# Reading a nanobody interface, one round at a time

**Q:** What is the target?

A: It is a bacterial UDP-glucose/GDP-mannose dehydrogenase C-terminal domain-containing protein, and the sequence may be one domain of it. Enzymes of this family oxidise nucleotide sugars.

Target sequence: MVKLMIKKEHKINNSHVLVLGITFKENCPDIRNSKVIDIINELKSFGCLVDVFDPWADKEDVKHEYGIDLLCNIDEIKDKSYKGVVLAVAHNQFKELDFPSLRTNGAVIYDVKGILKRELIDNRL

Q: Where does the binder sit?

A: The binder is a nanobody of 114 residues. In the starting model it covers a patch centred on the target's W56, with P29 and P55 nearby. Acidic D58 and D61 lie to one side. F53, I74 and Q93 meet the binder's third loop, CDR3, close to N73 and D75.

Starting binder: QVQLVESGGGLVQAEGSLRLSCLVSGDESPDGFQGWYRQAPGKQREFVARIYDDGRITYADSVRGRFTISKDNSKKTLYLQMGSLQPEDTAVYYCRLNSLREYWGQGTQVTVSS

In silico complex, binder last:
């Protein structure tokens, strides 16, 4: 999936990317066997600095299981210039995020689960 | 703004019981979890109990079977019923609410004398 993002010339290489969600499914706190880890690792292999946020996941559990530091608050994203935002887990509260503001600041929005209205996204993975 | 205020701490004899309360003021997204953590003098803050909005509950091994977490959404209050208290349970107990944003209370002291 990350290769598709690069082939579409979204300038993701060596950029700052936000990944929303790390649990194995939406509206659930279980982080075991999460396929989102593969997405994160692929992004890092292209030199991306990856931030991860999931309101269902305990930061300490994720750090212990995967070595990943979650953002503490969604407000931390406001002052960052993401070139990509990957909606990897379809938690209901993510539908309320200000994706138009992220796009205006230069981010390409990738809706892996297809839960956003078409006008709010740039591609589905 | 969300604020968390703990209450119910105090001094109790070993084998005694206490009930902690955490009043949540303000509005925050319900999807996430709430929990209790504690910090003994000279130690790092540690997990005690957590209740997720899907109804799942987890406990630290050291408190399993003695402590019960619950919440009352109508009163916006998180509870920790602590039974069979031991001196090693002595700590400042903190309430945590985690969703799109993370909030901590100021803590309430629990002291268990032998």
């Amino acid at each position: 999936m990350v290769k598709l993002m690069i082939k579409k010339e979204h300038k993701i290489n060596n950029s700052h990317v936000l990944v929303l969600g790390i649990t194995f499914k939406e509206n659930c706190p279980d982080i075991r066997n999460s396929k989102v880890i593969d997405i994160i690792n692929e992004l890092k292999s292209f030199g991306c600095l990856v931030d991860v946020f999931d309101p269902w996941a305990d930061k300490e559990d994720v750090k212990h299981e995967y070595g990943i530091d979650l953002l503490c608050n969604i407000d931390e994203i406001k002052d960052k210039s993401y070139k990509g935002v990957v909606l990897a887990v379809a938690h209901n509260q993510f539908k309320e995020l200000d994706f138009p503001s992220l796009r205006t600041n230069g981010a390409v929005i990738y809706d892996v689960k297809g839960i956003l209205k078409r006008e709010l996204i740039d591609n589905r993975l | 703004q969300v604020q968390l205020v703990e209450s119910g701490g105090g001094l109790v004899q070993a084998e005694g019981s206490l009930r902690l309360s955490c009043l949540v003021s303000g509005d925050e997204s319900p999807d996430g979890f709430q929990g209790w953590y504690r910090q003994a003098p000279g130690k790092q803050r540690e997990f005690v109990a957590r209740i997720y909005d899907d109804g799942r509950i987890t406990y630290a091994d050291s408190v399993r079977g003695r402590f019960t977490i619950s919440k009352d959404n109508s009163k916006k209050t998180l509870y920790l019923q602590m039974g069979s208290l031991q001196p090693e349970d002595t700590a400042v107990y903190y309430c945590r609410l985690n969703s799109l944003r993370e909030y901590w209370g100021q803590g309430t002291q629990v002291t268990v004398s032998s």

Residues are numbered sequentially along each chain, not by an antibody scheme.

Q: How is each round judged?

A: Structures and outcomes alike are computed, not measured: a structure prediction model scores each interface, and that score decides the call on binding. Each round's swaps are made on the best design so far, the parent sequence. Whether any of these designs really binds is unknown.

## 1. G32A and D54N

Q: What impact do G32A in CDR1 and D54N in CDR2 have on the binding strength of this binder?

A: Predicted binding strength increases, and the pair becomes part of the parent sequence. The binder's G32 has only marginal contact with the target's P55 and W56, while A32 packs against both. D54 already rests on W56. N54 keeps that contact and its side chain adds a hydrogen bond to the backbone of N27. D31 and F33 lose their packing on W56, so the gain is not uniform. Alanine's small nonpolar side chain probably suits the P55 and W56 surface, but the swaps are not tested apart.

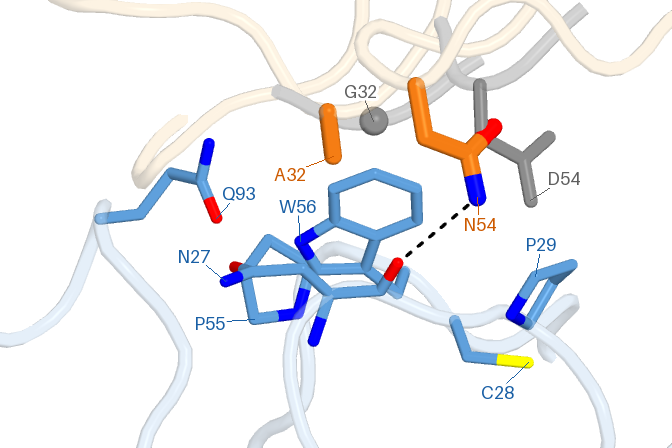
G32A and D54N in close-up, with the old side chains gray, the new ones orange and target residues including N27, P55 and W56 blue. Each close-up shows one of several predicted models, with close polar atoms joined by dashes; the text goes by what most predictions agree on, which may be fewer bonds.

## 2. R50N, S99E and R101F

Q: Is the variant with R50N in CDR2 and S99E and R101F in CDR3 predicted to bind the target more strongly?

A: No, it appears to bind far more weakly, so the parent sequence stays. In the parent, R50 forms a salt bridge with the target's D58, and R101 forms one with D75. S99 only grazes F53 and P55. The model cannot place the variant with confidence, so there are no new contacts to read. A likely reason is charge: two positive side chains facing acidic residues are gone.

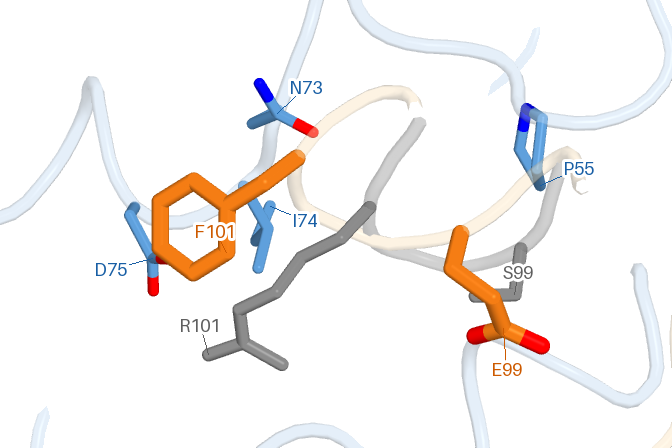
S99E and R101F laid onto the earlier design's pose, near the target's P55, N73, I74 and D75.

## 3. N54Q and R101Y

Q: Do N54Q in CDR2 and R101Y in CDR3 improve, impair or maintain binding?

A: They likely impair it, by a plain margin, and the parent sequence stays. N54 had packed on W56 and bonded to the backbone of N27, whereas Q54 finds no steady contact here. Y101 packs on N73, I74 and D75 and hydrogen-bonds to D75, but the salt bridge is gone. E102 also loses its backbone hydrogen bond to N73. Neutral tyrosine perhaps holds acidic D75 less well than arginine, though N54Q may share the blame.

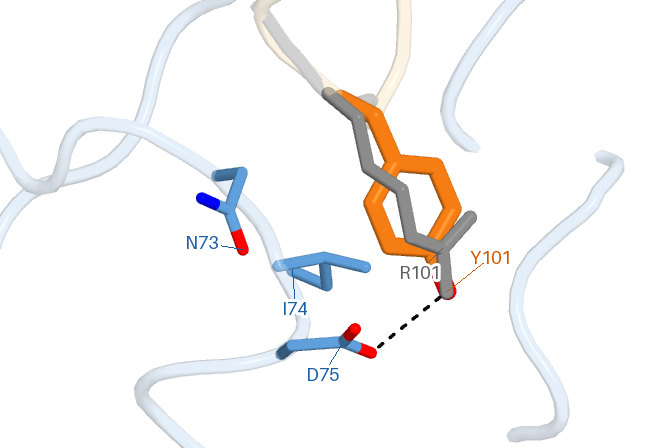
R101Y in close-up, beside the target's N73, I74 and D75.

## 4. P30T, D31E and E102L

Q: Suppose the parent sequence acquires P30T and D31E in CDR1 and E102L in CDR3. Which direction would binding move?

A: Upward, most likely, by a plain margin, and all three swaps are carried forward. P30 packs on the target's E96, whereas T30 hydrogen-bonds to it through both backbone and side chain. E31 keeps D31's backbone hydrogen bond to Q93. L102 gives up E102's salt bridge with K59 but packs on C72, and its backbone still bonds to N73. Elsewhere, Y37 and R96 now engage D58, and R50 engages D61. Nonpolar leucine plausibly suits C72 better than a charged side chain, but the round cannot say which swap matters most.

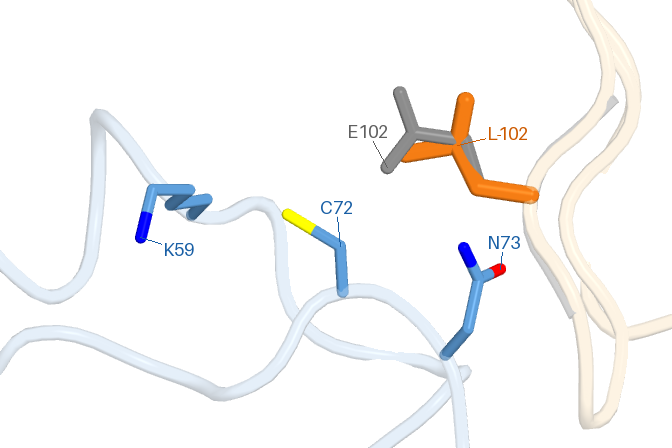
E102L in close-up, with the target's K59, C72 and N73.

## 5. S99G, R101Y and L102I

Q: What's the verdict on S99G, R101Y and L102I, all in CDR3?

A: Unfavourable, with plainly weaker binding predicted; the parent sequence is unchanged. Position 99 touches F53 and P55 only marginally, before and after. Y101 again replaces R101's salt bridge to D75 with a hydrogen bond, while packing on N73, I74 and D75. I102 still packs on C72 but loses the backbone hydrogen bond to N73. The lost charge pairing at D75 may contribute, as it may have in round 3, yet the three swaps remain entangled.

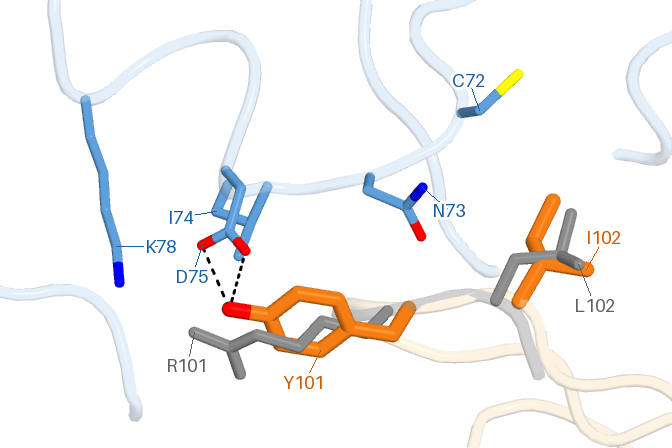
R101Y and L102I in close-up, near the target's C72, N73, I74, D75 and K78.

## 6. N54D and R56Y

Q: Do N54D and R56Y, both in CDR2, strengthen the binding of the binder to the target?

A: No, binding is predicted to get much weaker, and the parent sequence stays. N54's packing on W56 and its bond to the backbone of N27 both vanish, because D54 makes no steady contact. R56 had packed on P29 and formed a salt bridge with the target's D30, and Y56 replaces neither. L100 also loses its contact with F53. The contacts show a broad loss without dividing the blame between the swaps.

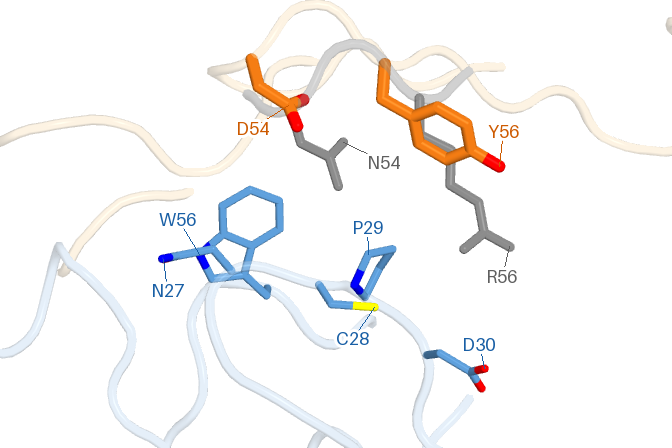
N54D and R56Y in close-up, around the target's N27, P29, D30 and W56.

## 7. A32N and L100Y

Q: What impact do A32N in CDR1 and L100Y in CDR3 have on the binding strength of this binder?

A: Predicted binding strength decreases by a large margin, and the parent sequence stays. A32 packs on P55 and W56. L100 reaches F53, I74, Q93, E96 and L97, and its backbone pairs with that of I74. With both residues changed, the model offers no trustworthy placement. Tyrosine is larger and more polar than leucine, which may suit the nonpolar part of this patch poorly, although A32N could also be responsible.

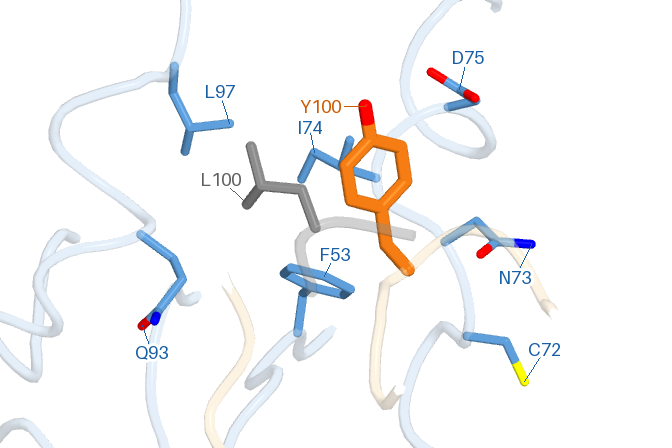
L100Y laid onto the earlier design's pose, near the target's F53, I74, Q93 and L97.

## 8. R50Q and N54Q

Q: Is the variant with R50Q and N54Q, both in CDR2, predicted to bind the target more strongly?

A: No, it appears to bind far more weakly, and the parent sequence stays. Q54 this time keeps N54's packing on W56 and its bond to the backbone of N27. Q50, however, has no steady contact, where R50 had salt bridges to D58 and D61. Y37 and R96 lose their hold on D58 as well, and R56 loses D30. The missing positive charge at position 50 is a reasonable suspect, though N54Q is not cleared.

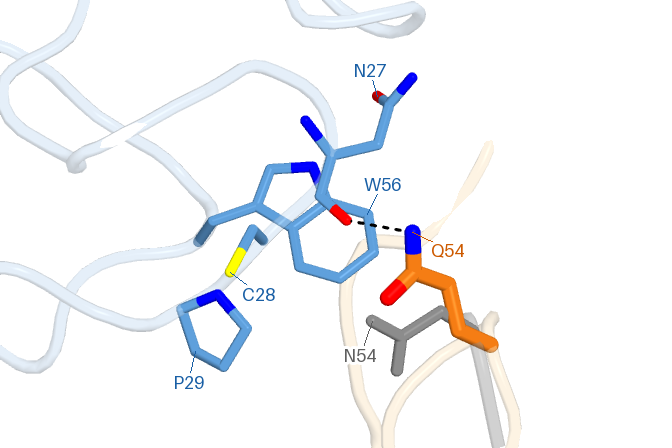
N54Q in close-up, with the target's N27, C28, P29 and W56.

## 9. S29F and R56S

Q: Do S29F in CDR1 and R56S in CDR2 improve, impair or maintain binding?

A: They likely improve it, by a plain margin, and both enter the parent sequence. S29 barely meets the target's E96, while F29 packs against it. S56 makes no steady contact, so R56's packing on P29 and salt bridge with D30 are given up. D53 gains a hydrogen bond to Q93. Phenylalanine's larger surface may help at E96, but the swaps are not separated. The R56 contacts are evidently not essential to a favourable prediction.

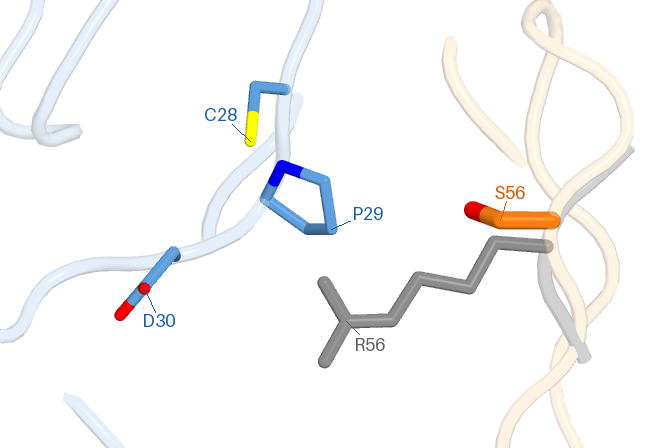
R56S in close-up, with the target's C28, P29 and D30.

## 10. F33G and R96S

Q: Suppose the parent sequence acquires F33G in CDR1 and R96S in CDR3. Which direction would binding move?

A: Sharply downward, most likely, so the parent sequence stays. F33 packs on W56 and R96 forms a salt bridge with D58; neither G33 nor S96 makes steady contact. F29 also loses E96, and R50 loses its salt bridge with D61. Glycine has no side chain to cover W56 and serine has no charge to offer D58, which plausibly explains a combined loss.

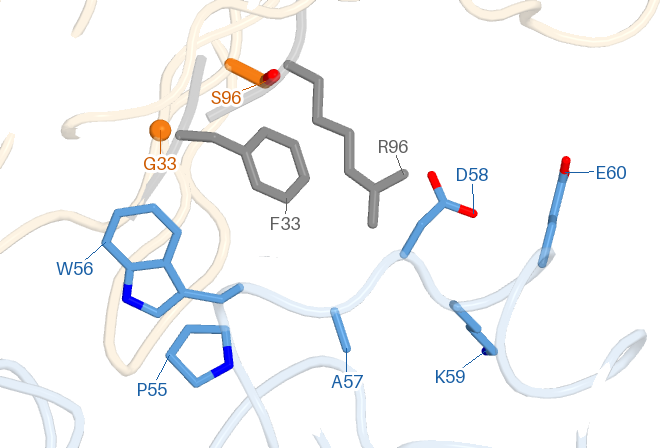
F33G and R96S in close-up, around the target's W56 and D58.

## 11. N54T and N98Y

Q: What's the verdict on N54T in CDR2 and N98Y in CDR3?

A: Unfavourable, with much weaker binding predicted; the parent sequence stays. N54 packs on W56 and bonds to the backbone of N27, while N98's side chain bonds to the backbone of P55. The variant has no reliable modelled pose, so the fate of those contacts is unclear. Tyrosine is much bulkier than asparagine and may fit poorly at position 98, but N54T is an equally open suspect.

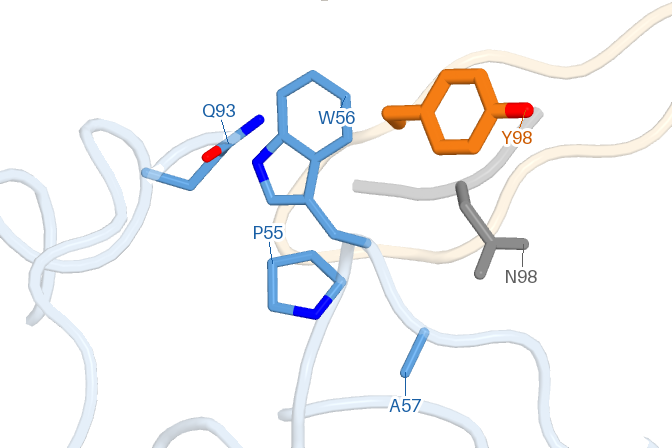
N98Y in close-up, near the target's P55, W56, A57 and Q93.

## 12. D53P and N54D

Q: Do D53P and N54D, neighbours in CDR2, strengthen the binding of the binder to the target?

A: No, binding is predicted to get much weaker, and the parent sequence stays. P53 still packs on W56 but loses D53's hydrogen bond to Q93. D54 again makes no steady contact, so N54's links to W56 and N27 go. T30's backbone bond shifts from E96 to Q93, F29 leaves E96 and L100 leaves F53. Proline's nonpolar side chain cannot replace aspartate's polar contact, which may be part of the cause.

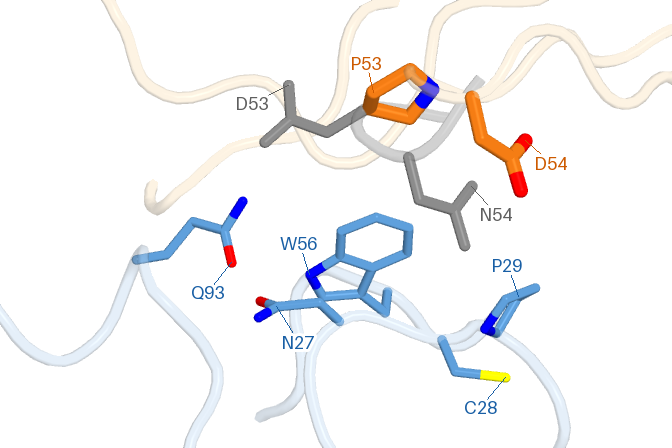
D53P and N54D in close-up, with the target's N27, W56 and Q93.

## 13. T30H and L100E

Q: What impact do T30H in CDR1 and L100E in CDR3 have on the binding strength of this binder?

A: Predicted binding strength decreases by a large margin, and the parent sequence stays. T30 bonds to E96 through backbone and side chain, and L100 packs across F53, I74, Q93, E96 and L97. The model settles on no dependable pose for the variant. Glutamate would put a negative charge among nonpolar residues and near acidic E96, a likely problem, though T30H may add to it.

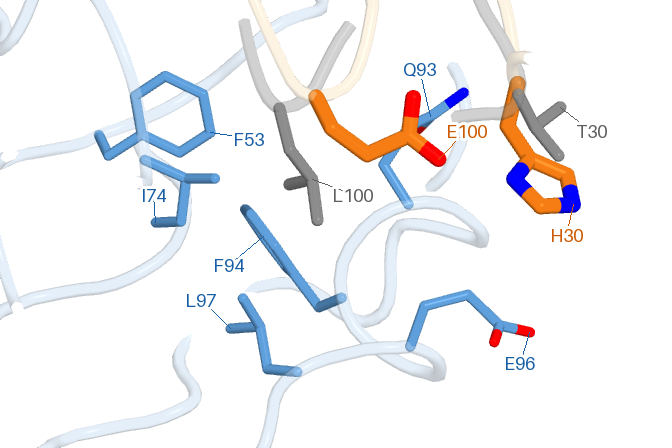
T30H and L100E in close-up, near the target's F53, I74, Q93, E96 and L97.

## 14. F33G, Y52M and R96K

Q: Is the variant with F33G in CDR1, Y52M in CDR2 and R96K in CDR3 predicted to bind the target more strongly?

A: No, it appears to bind far more weakly, and the parent sequence stays. F33 packs on W56, Y52 packs on P29 and W56, and R96 pairs with D58. No confident arrangement emerges after the swaps. Lysine keeps the positive charge at position 96, so the loss of two aromatic side chains around W56 is the more natural suspicion.

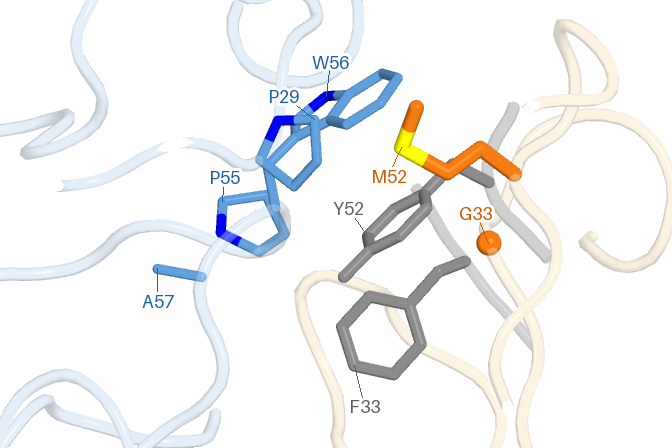
F33G and Y52M laid onto the earlier design's pose, near the target's P29, P55, W56 and A57.

## 15. F33W and D53S

Q: Do F33W in CDR1 and D53S in CDR2 improve, impair or maintain binding?

A: They likely impair it, by a plain margin, and the parent sequence stays. W33 trades F33's packing on W56 for a side-chain hydrogen bond to the backbone of P55. S53 only skims W56 and loses the bond to Q93. Y37 lets go of D58, and R50 loses its salt bridge with D61. Serine's smaller side chain may offer too little at position 53, but F33W is not excluded.

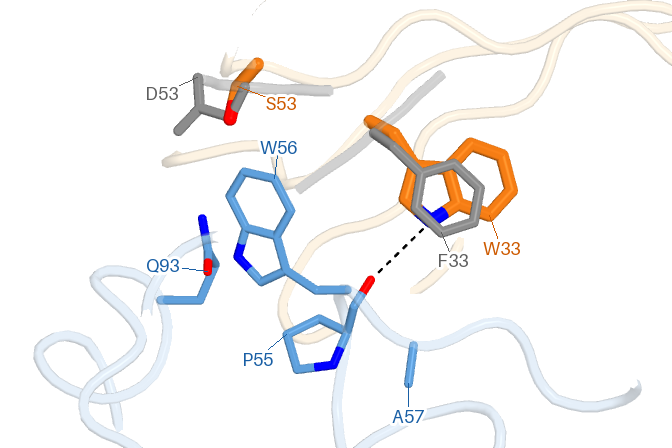
F33W and D53S in close-up, with the target's P55, W56, A57 and Q93.

## 16. T30K and F33V

Q: Suppose the parent sequence acquires T30K and F33V, both in CDR1. Which direction would binding move?

A: Sharply downward, most likely, so the parent sequence stays. T30 holds E96 and F33 packs on W56, but the model finds no confident pose once both change. Lysine's charge is opposite to that of E96, so charge alone does not explain the result. Valine is smaller than phenylalanine and not aromatic, and may cover W56 less well.

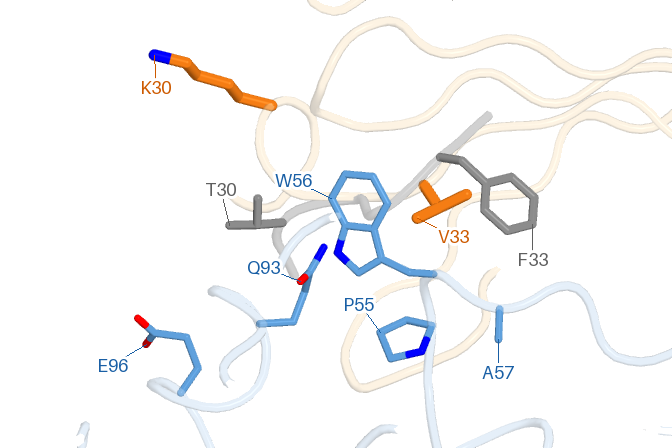
T30K and F33V in close-up, near the target's P55, W56, Q93 and E96.

## 17. T30S and L102E

Q: What's the verdict on T30S in CDR1 and L102E in CDR3?

A: Unfavourable, with plainly weaker binding predicted; the parent sequence stays. S30 keeps a backbone bond to E96 and adds one to Q93, but its side chain now bonds to Q93 instead of E96. E102 keeps the backbone bond to N73 and loses L102's packing on C72. F29 leaves E96, Y37 leaves D58 and R50 leaves D61. Charged glutamate is probably a poorer partner for C72, though T30S may contribute.

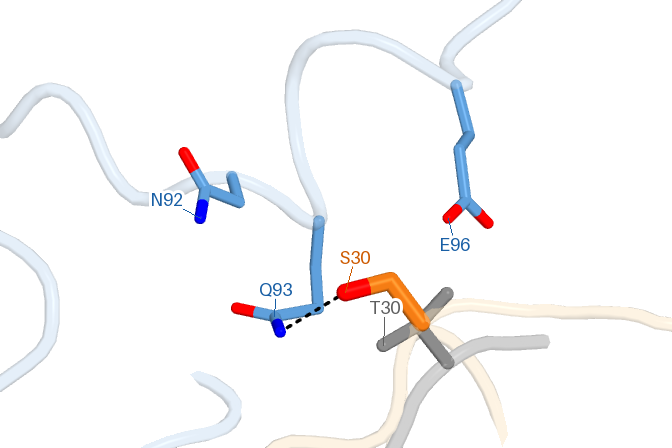
T30S in close-up, with the target's N92, Q93 and E96.

## The design that stands

Q: Which design is the overall best?

A: It is the parent sequence set in round 9, predicted to bind far better than the start. It carries S29F, P30T, D31E, G32A, D54N, R56S and E102L.

Best binder: QVQLVESGGGLVQAEGSLRLSCLVSGDEFTEAFQGWYRQAPGKQREFVARIYDNGSITYADSVRGRFTISKDNSKKTLYLQMGSLQPEDTAVYYCRLNSLRLYWGQGTQVTVSS

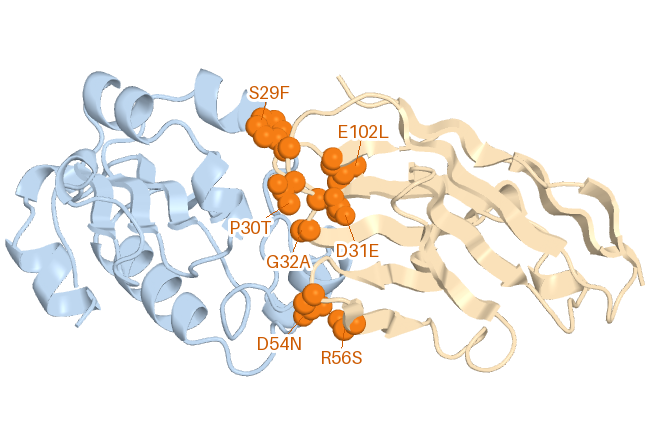
The whole final complex, with the target pale blue, the binder pale orange and the side chains that differ from the start shown as orange spheres.

## What this target wants from a binder

Q: Which positions carry the interface, and what does each need?

A: Around the target's W56, the predictions favor aromatic F33 and Y52, small A32, and D53 and N54 at their present identities. Every swap tried away from these scored worse, though always in company. Facing D58 and D61, they favor arginine at positions 50 and 96. At D75 they favor R101 over tyrosine or phenylalanine.

For the patch of F53, I74 and L97, they favor nonpolar L100. Beside C72, L102 comes out ahead of glutamate and isoleucine, and N98 is best left to bond with the backbone of P55. Near E96, F29 and T30 belong to the favored design.

Q: What should be avoided?

A: The predictions speak against removing positive charge opposite the acidic residues, placing charge or extra polarity at L100, and stripping aromatic cover from W56. Position 56 looks more tolerant: serine appears in the best design, although tyrosine appeared in a much weaker one. Because every round combined swaps, these are leanings about each position, not isolated effects.